# Mutating a minibinder against rice ORR29

The target was the response regulatory domain of ORR29, a two-component response regulator from rice (Oryza sativa subsp. japonica).

Target sequence: SAMVIDEDKCHADSTSYMLSAELNFSVTVFTSPIKALDFLQNHAEGVDLVLADVHMEEMNGFDFLKVARELHKSIQVIMMSTETTMYTMKRCVKLGAQFLVNKPLDAGTIKNLWQYVD

Starting binder, 77 residues: SEEEREIYARAERLYREMMELVERMEISEEDREALREFLREQRASGLKYFIALLFIPGFDVEEYVRRLARRYRRLRQ

Folding the sequences together gives this model.
């Protein structure tokens, strides 16, 4: 199963729909990174992949990534951003993310996420 | 910048190394062609995929390619 965290409800739902349609994932959506972290404390064994926005006002995506990785070191996180500069990519991956994808996500990007799920 | 150009060059070399590993693997020709297509597709989209791999601490390209093949096979089952 997968988890999507994006404070923009419309983008979060769109991402969720594509994951379900293209990869047949069971998807849980959060618009609050803090609530997502609370969920992970209690349910992380069931989450194979997390897609999280870099730019969140409640808690920026880099801080979310750090905490999520501390909770579950094996969790696979893909960051999402409208800005996919080399600096941002390097920062995400060094903090433990698997990749950084450009928003808005297209079907091709979603279809390639198979590589991050066992 | 020159740093950026070097990173792109390293990413291109990584792509070629991964393609060579795919050619040497003991896998079906169906799986081999699928992995070729995947890697070509990532290269054609720019080098972002390979650049991300360069930044992974302790990255082991052989282990990574074997994992891709394993996950691809699972996807097709």
């Amino acid at each position: 199963s997968a988890m999507v965290i994006d404070e923009d409800k419309c983008h979060a739902d769109s991402t969720s729909y594509m994951l379900s349609a293209e990869l047949n994932f069971s998807v849980t959506v959060f618009t609050s990174p803090i609530k997502a972290l609370d969920f992970l404390q209690n349910h992380a064994e069931g989450v194979d992949l997390v897609l999280a926005d870099v730019h969140m006002e409640e808690m920026n995506g880099f801080d979310f990534l750090k905490v999520a990785r501390e909770l579950h070191k094996s969790i696979q996180v893909i960051m999402m951003s409208t800005e996919t500069t080399m600096y941002t990519m390097k920062r995400c991956v060094k903090l433990g993310a698997q990749f950084l994808v450009n928003k808005p996500l297209d079907a091709g990007t979603i279809k390639n996420l198979w590589q991050y799920v066992d | 910048s020159e740093e950026e150009r070097e990173i792109y060059a390293r990413a291109e070399r990584l792509y070629r190394e991964m393609m060579e590993l795919v050619e040497r693997m003991e896998i079906s020709e169906e799986d081999r062609e699928a992995l070729r297509e995947f890697l070509r597709e990532q290269r054609a989209s720019g080098l972002k995929y390979f650049i991300a791999l360069l930044f992974i601490p302790g990255f082991d390209v052989e282990e990574y390619v074997r994992r891709l093949a394993r996950r691809y096979r699972r996807l097709r089952q």

The site on the target had two parts. A largely hydrophobic patch comprised the helical residues M86, M89 and V93 and the strand residue F99. Near the C-terminus, W114, Q115, Y116 and D118 offered a mixture of aromatic, polar and acidic groups. The binder initially met the patch with helices 1 and 3, and the C-terminal stretch mainly with helices 2 and 4.

All structures and changes in binding described here were predicted by computation, and none was measured. Each variant was made from, and compared with, the best design so far, called the reference.

## Helix 3 and the arginines of helix 4

The first mutation, Y49I, replaced a binder tyrosine that lay against target F99 and Q115 and hydrogen-bonded to Q115. Judged against the reference, it conferred diminished predicted binding. No reliable pose emerged, but isoleucine has neither the ring nor the hydroxyl, and either loss could have mattered.

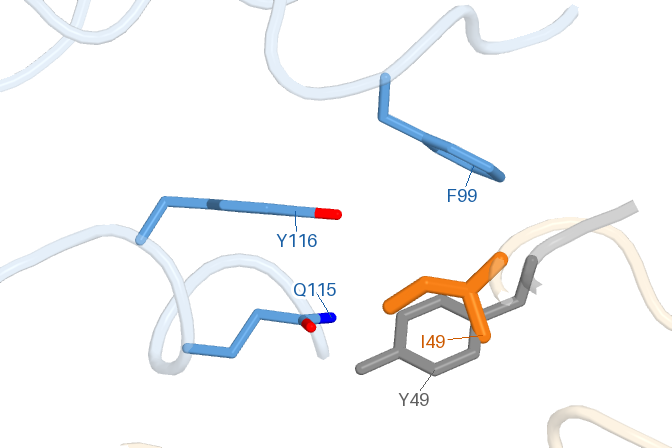
Y49I laid onto the reference pose near target F99, Q115 and Y116, with the old side chain gray, the new one orange and target residues blue. Dashes in these pictures mark polar contacts in a single prediction; the text follows the consensus of the predictions, so the two can differ.

E4D and K48H together shortened two binder residues: E4 had touched target M86, and K48 had hydrogen-bonded to target T84. The pair seemed to leave predicted affinity lower. The variant could not be placed with confidence, and although lost reach was plausible, neither mutation could be singled out.

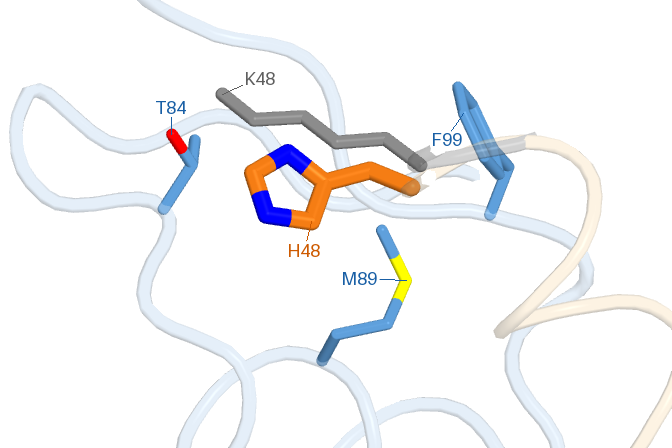
K48H beside target T84, M89 and F99.

A52V enlarged a binder alanine nestled against target M89 and F99, while R74M removed a charge beside target D118. This variant was dropped, as it was predicted to bind worse. Its pose was uncertain; crowding by valine, loss of charge attraction, or both might have been responsible.

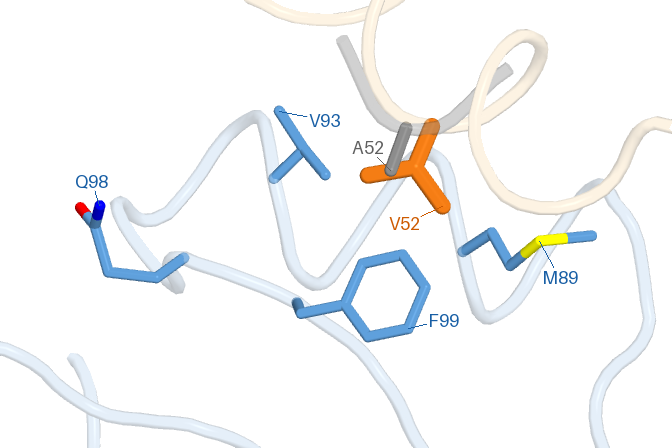
A52V among target M89, V93, Q98 and F99.

R71W replaced a binder arginine that touched target W114, Q115 and Y116, hydrogen-bonded to the Q115 backbone and formed a salt bridge with D118. Computed affinity worsened. There was no dependable pose to inspect, though a rigid, neutral indole could not have kept the salt bridge.

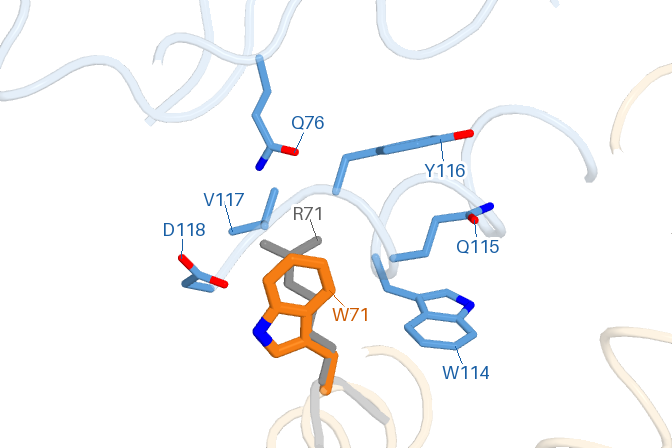
R71W laid onto the reference pose near target Q76 and W114 through D118.

K48R exchanged the binder lysine that hydrogen-bonded to target T84 for arginine. The predicted verdict was favorable, and the variant became the reference. R48 lay against target F99 and hydrogen-bonded to the backbone of L100, while binder Y49 lost its F99 contact. The longer side chain, with its flat guanidinium group, probably suited a spot offering both an aromatic ring and a backbone acceptor.

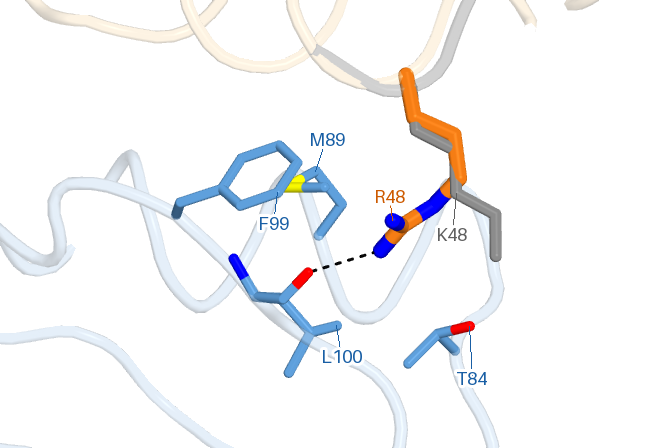
K48R with target T84, M89, F99 and L100.

## Helix 4 and the target's C-terminus

R71I put a short, branched side chain in place of the binder arginine, which now touched target W114 through V117 and retained both polar interactions. With this mutation, the binder was expected to bind far more loosely. No trustworthy pose was obtained, but losing the hydrogen bond and salt bridge may have contributed.

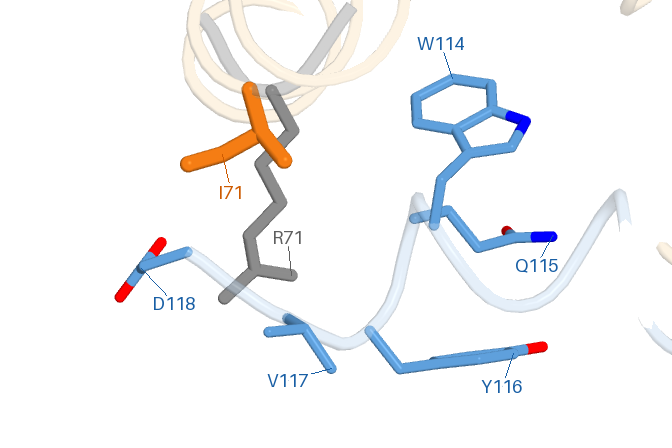
R71I laid onto the reference pose beside target W114 through D118.

R71K replaced the same arginine while keeping a positive charge. Relative to the reference, modelled binding was diminished. K71 still touched target W114 and Q115 and kept the backbone hydrogen bond, and binder F38 gained a Q115 contact. However, the lysine missed Y116, V117 and the D118 salt bridge, suggesting that charge alone could not substitute for arginine's reach and shape.

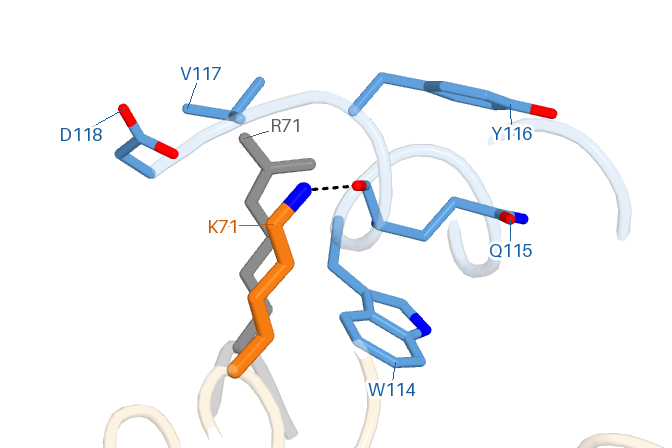
R71K beside target W114 through D118.

R71I then returned alongside Y72K, which replaced a binder tyrosine resting on target W114. The pair appeared to leave predicted affinity about where it was, and the reference stayed. I71 touched target W114, Q115 and D118, and K72 touched W114; binder R74 gained a salt bridge to D118, and Y49 regained target F99. The new bridge may have compensated for the lost one, though the contacts did not explain why adding Y72K allowed this. Arginine at 71 was evidently dispensable in some surroundings.

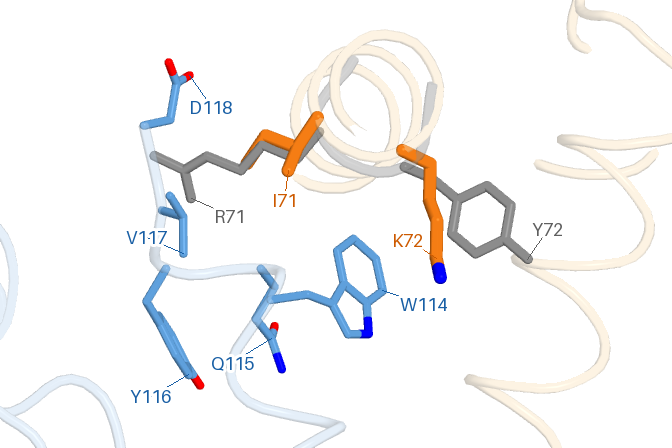
R71I and Y72K with target W114 through D118.

## Around target W114 and F99

L75F changed a binder leucine that had contacted only target W114. The variant was a keeper, predicted to bind far better, and became the reference. F75 retained W114 and also reached target L23. The larger ring likely buried more nonpolar surface by spanning the two residues.

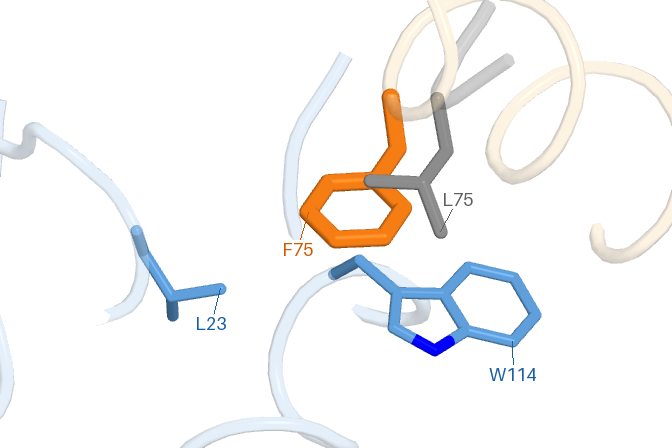
L75F with target L23 and W114.

Y49W and Y72W replaced two binder tyrosines, the first touching and hydrogen-bonding to target Q115, the second lying against W114. Predicted affinity improved, and both were carried forward. W49 kept the Q115 interactions and added target F99, while W72 stayed on W114. Tryptophan offers a broad ring and can still donate a hydrogen bond, which may have helped, but the two contributions were not separated.

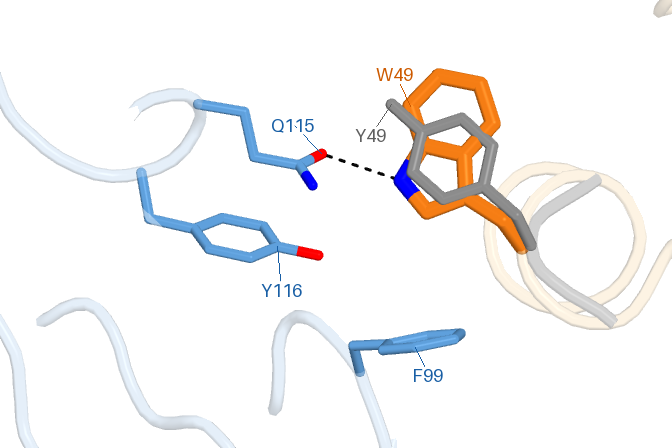
Y49W with target F99, Q115 and Y116.

F75R put a charged side chain in place of the binder ring spanning target L23 and W114. The computed verdict was unfavorable. R75 kept W114 but lost L23. Since leucine had also missed L23, a large nonpolar group reaching both seemed to be what this position rewarded.

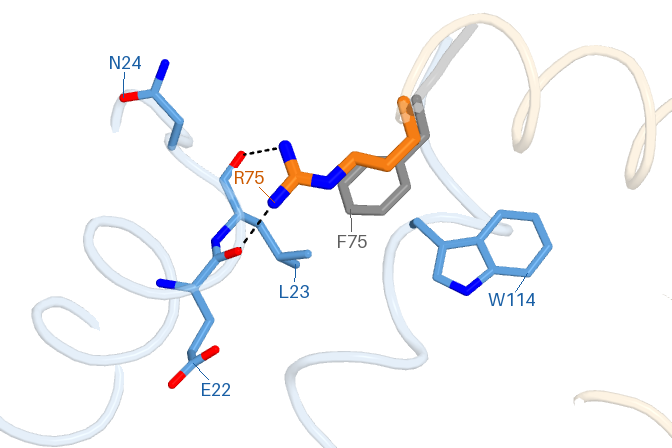
F75R near target E22, L23, N24 and W114.

## The hydrophobic patch and helices 1 and 2

E23D shortened a glutamate in binder helix 1 that had no lasting target contact. With it in place, the binder was expected to bind as before, and the reference was retained. D23 likewise made no stable contact, which probably explained the indifference.

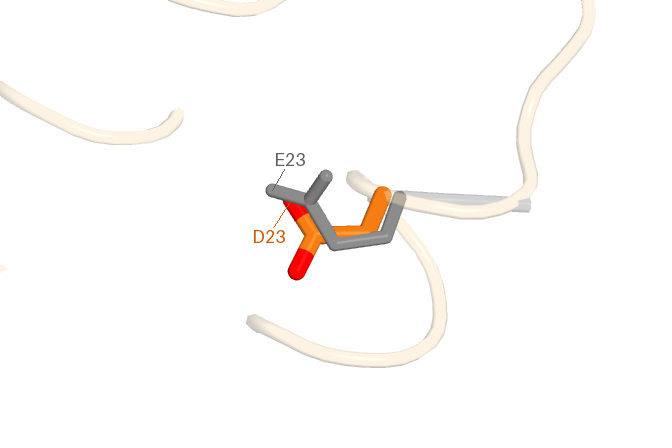
E23D, with no target residue near enough to draw.

F55W enlarged a binder ring seated against target M86, M89, K90 and V93, while L68E put an acid in place of a leucine touching target W114. Against the reference, the pair conferred greatly diminished predicted binding. No reliable pose resulted. Burying a charge beside W114 could have been costly, as could the bulkier ring, but L68E was never tested alone.

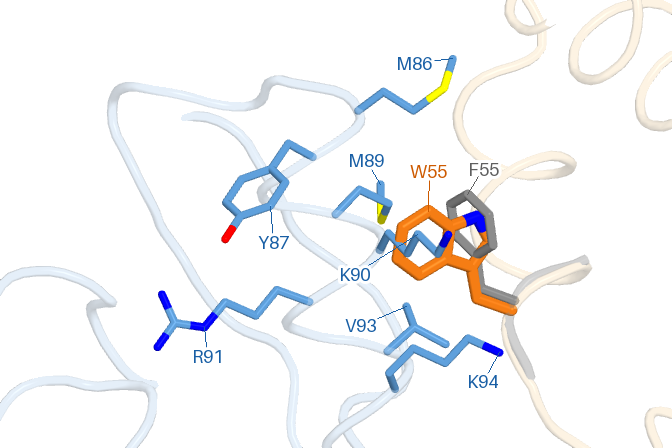
F55W laid onto the reference pose, with target residues including M86, M89, K90 and V93.

E12Y and E37R changed glutamates in binder helices 1 and 2, neither in sustained contact with the target. They seemed to leave modelled affinity unchanged and were not kept. The new side chains also stayed out of the interface; binder R48 picked up a contact with target M89, without evident benefit.

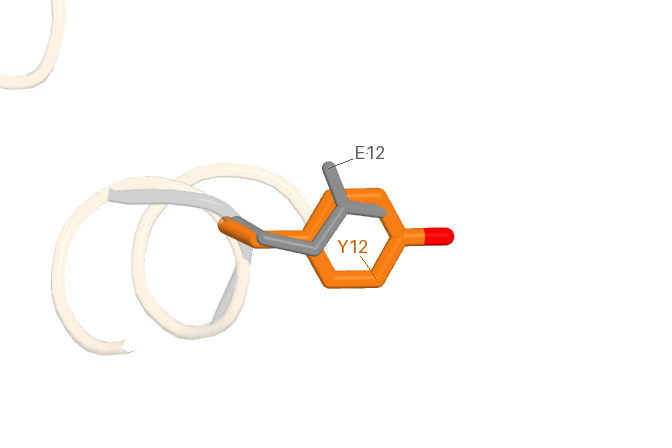
E12Y, with no target residue close enough to show.

F55W was next paired with L35P, changing both the ring on the hydrophobic patch and a helix 2 leucine that only grazed target W114. The variant was dropped for weaker predicted binding. W55 added target K94, P35 contacted W114, and R48 gained T84 and M89. Meanwhile, binder I7 and Y8 lost target M86, and F38 lost W114. Proline may have distorted its helix, or tryptophan may have displaced helix 1. New contacts at the mutated positions had to be weighed against losses elsewhere.

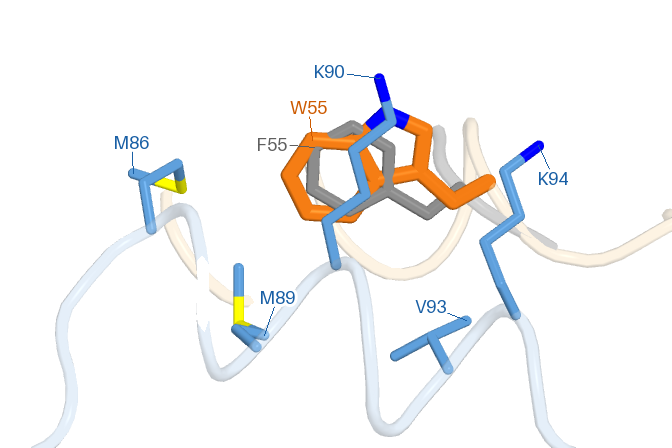
F55W with target M86, M89, K90, V93 and K94.

E20R reversed a binder charge with no regular target partner, and I51V trimmed a residue that by now only brushed target M86. Predicted affinity was maintained, and neither was carried forward. R20 found no partner and V51 remained marginal, so little at the interface appeared to change.

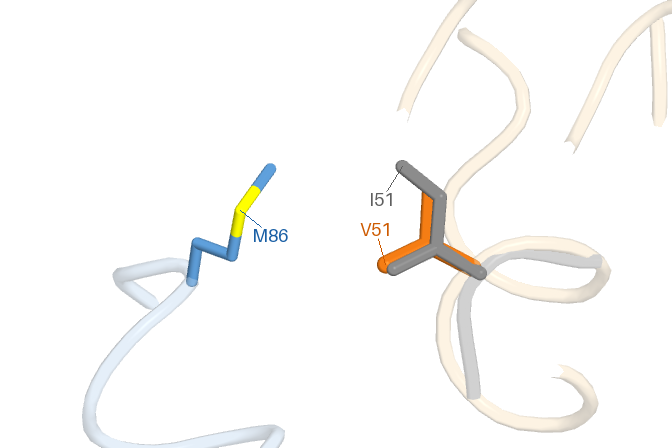
I51V beside target M86.

F38L removed a ring in binder helix 2 that lay against target N112, W114 and Q115. The modelled verdict was unfavorable. L38 kept N112 and W114 but lost Q115, and a new hydrogen bond from binder W49 to target Y116 apparently did not compensate. Leucine probably covered this surface less fully.

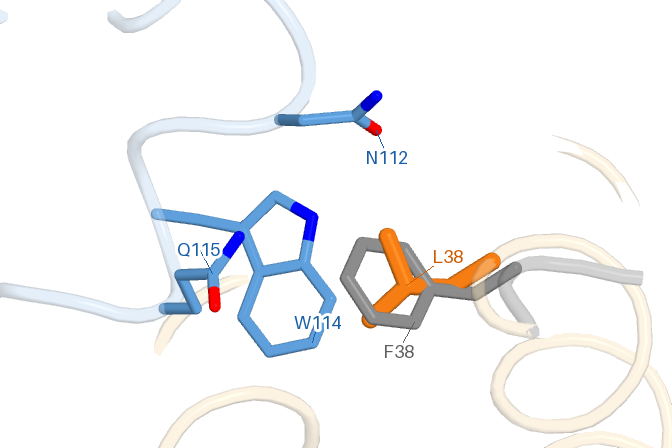
F38L with target N112, W114 and Q115.

I51V alone shortened the binder isoleucine at the edge of target M86. With this change, the binder was predicted to bind as before, and the reference stood. Valine made similarly scant contact, suggesting that the extra carbon contributed little.

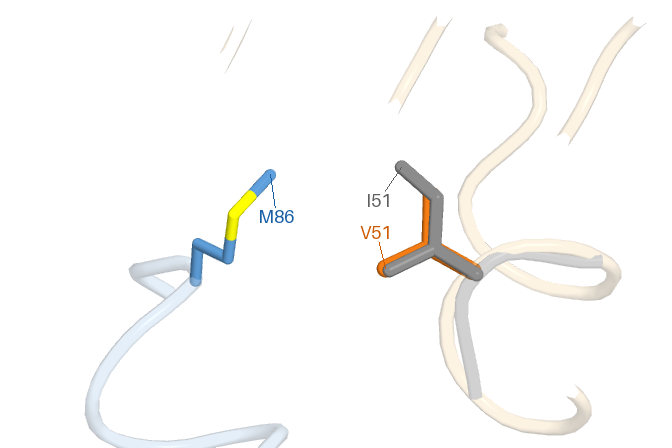
The I51V mutation next to target M86.

## What the target wanted from a binder

The best design carried K48R, Y49W, Y72W and L75F. It had a confidently modelled interface and was predicted to bind far better than the starting binder.

Final sequence: SEEEREIYARAERLYREMMELVERMEISEEDREALREFLREQRASGLRWFIALLFIPGFDVEEYVRRLARRWRRFRQ

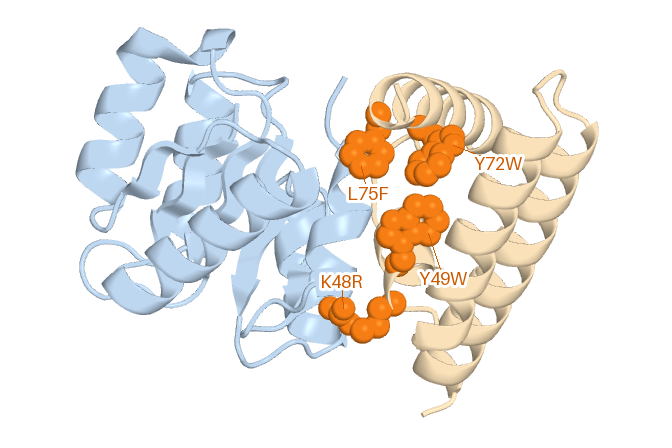
The final complex, with the target pale blue, the binder pale orange and side chains that differ from the start as orange spheres.

The predictions favored nonpolar, mostly aromatic cover around target W114. Binder F75, which also reached target L23, gave the clearest gain, and phenylalanine beat leucine at 38; L68 and W72 completed that cover. Near target F99, they favored side chains combining a flat face with a hydrogen-bond donor: arginine at 48 and a polar aromatic at 49, with tryptophan tested only alongside W72. Target D118 appeared to want a salt bridge, and binder R71 supplied one while also bonding to the Q115 backbone. On the hydrophobic patch, the best design kept a small A52 and phenylalanine at 55, although alternatives were tried only in pairs.

The predictions argued against replacing R71 on its own, removing the rings at 38, 49 or 75, and, less certainly, placing an acid at 68, a proline in helix 2 or more bulk at 52 or 55. Mutations at binder positions 12, 20, 23, 37 and 51, outside the interface or at its margin, offered no predicted gain.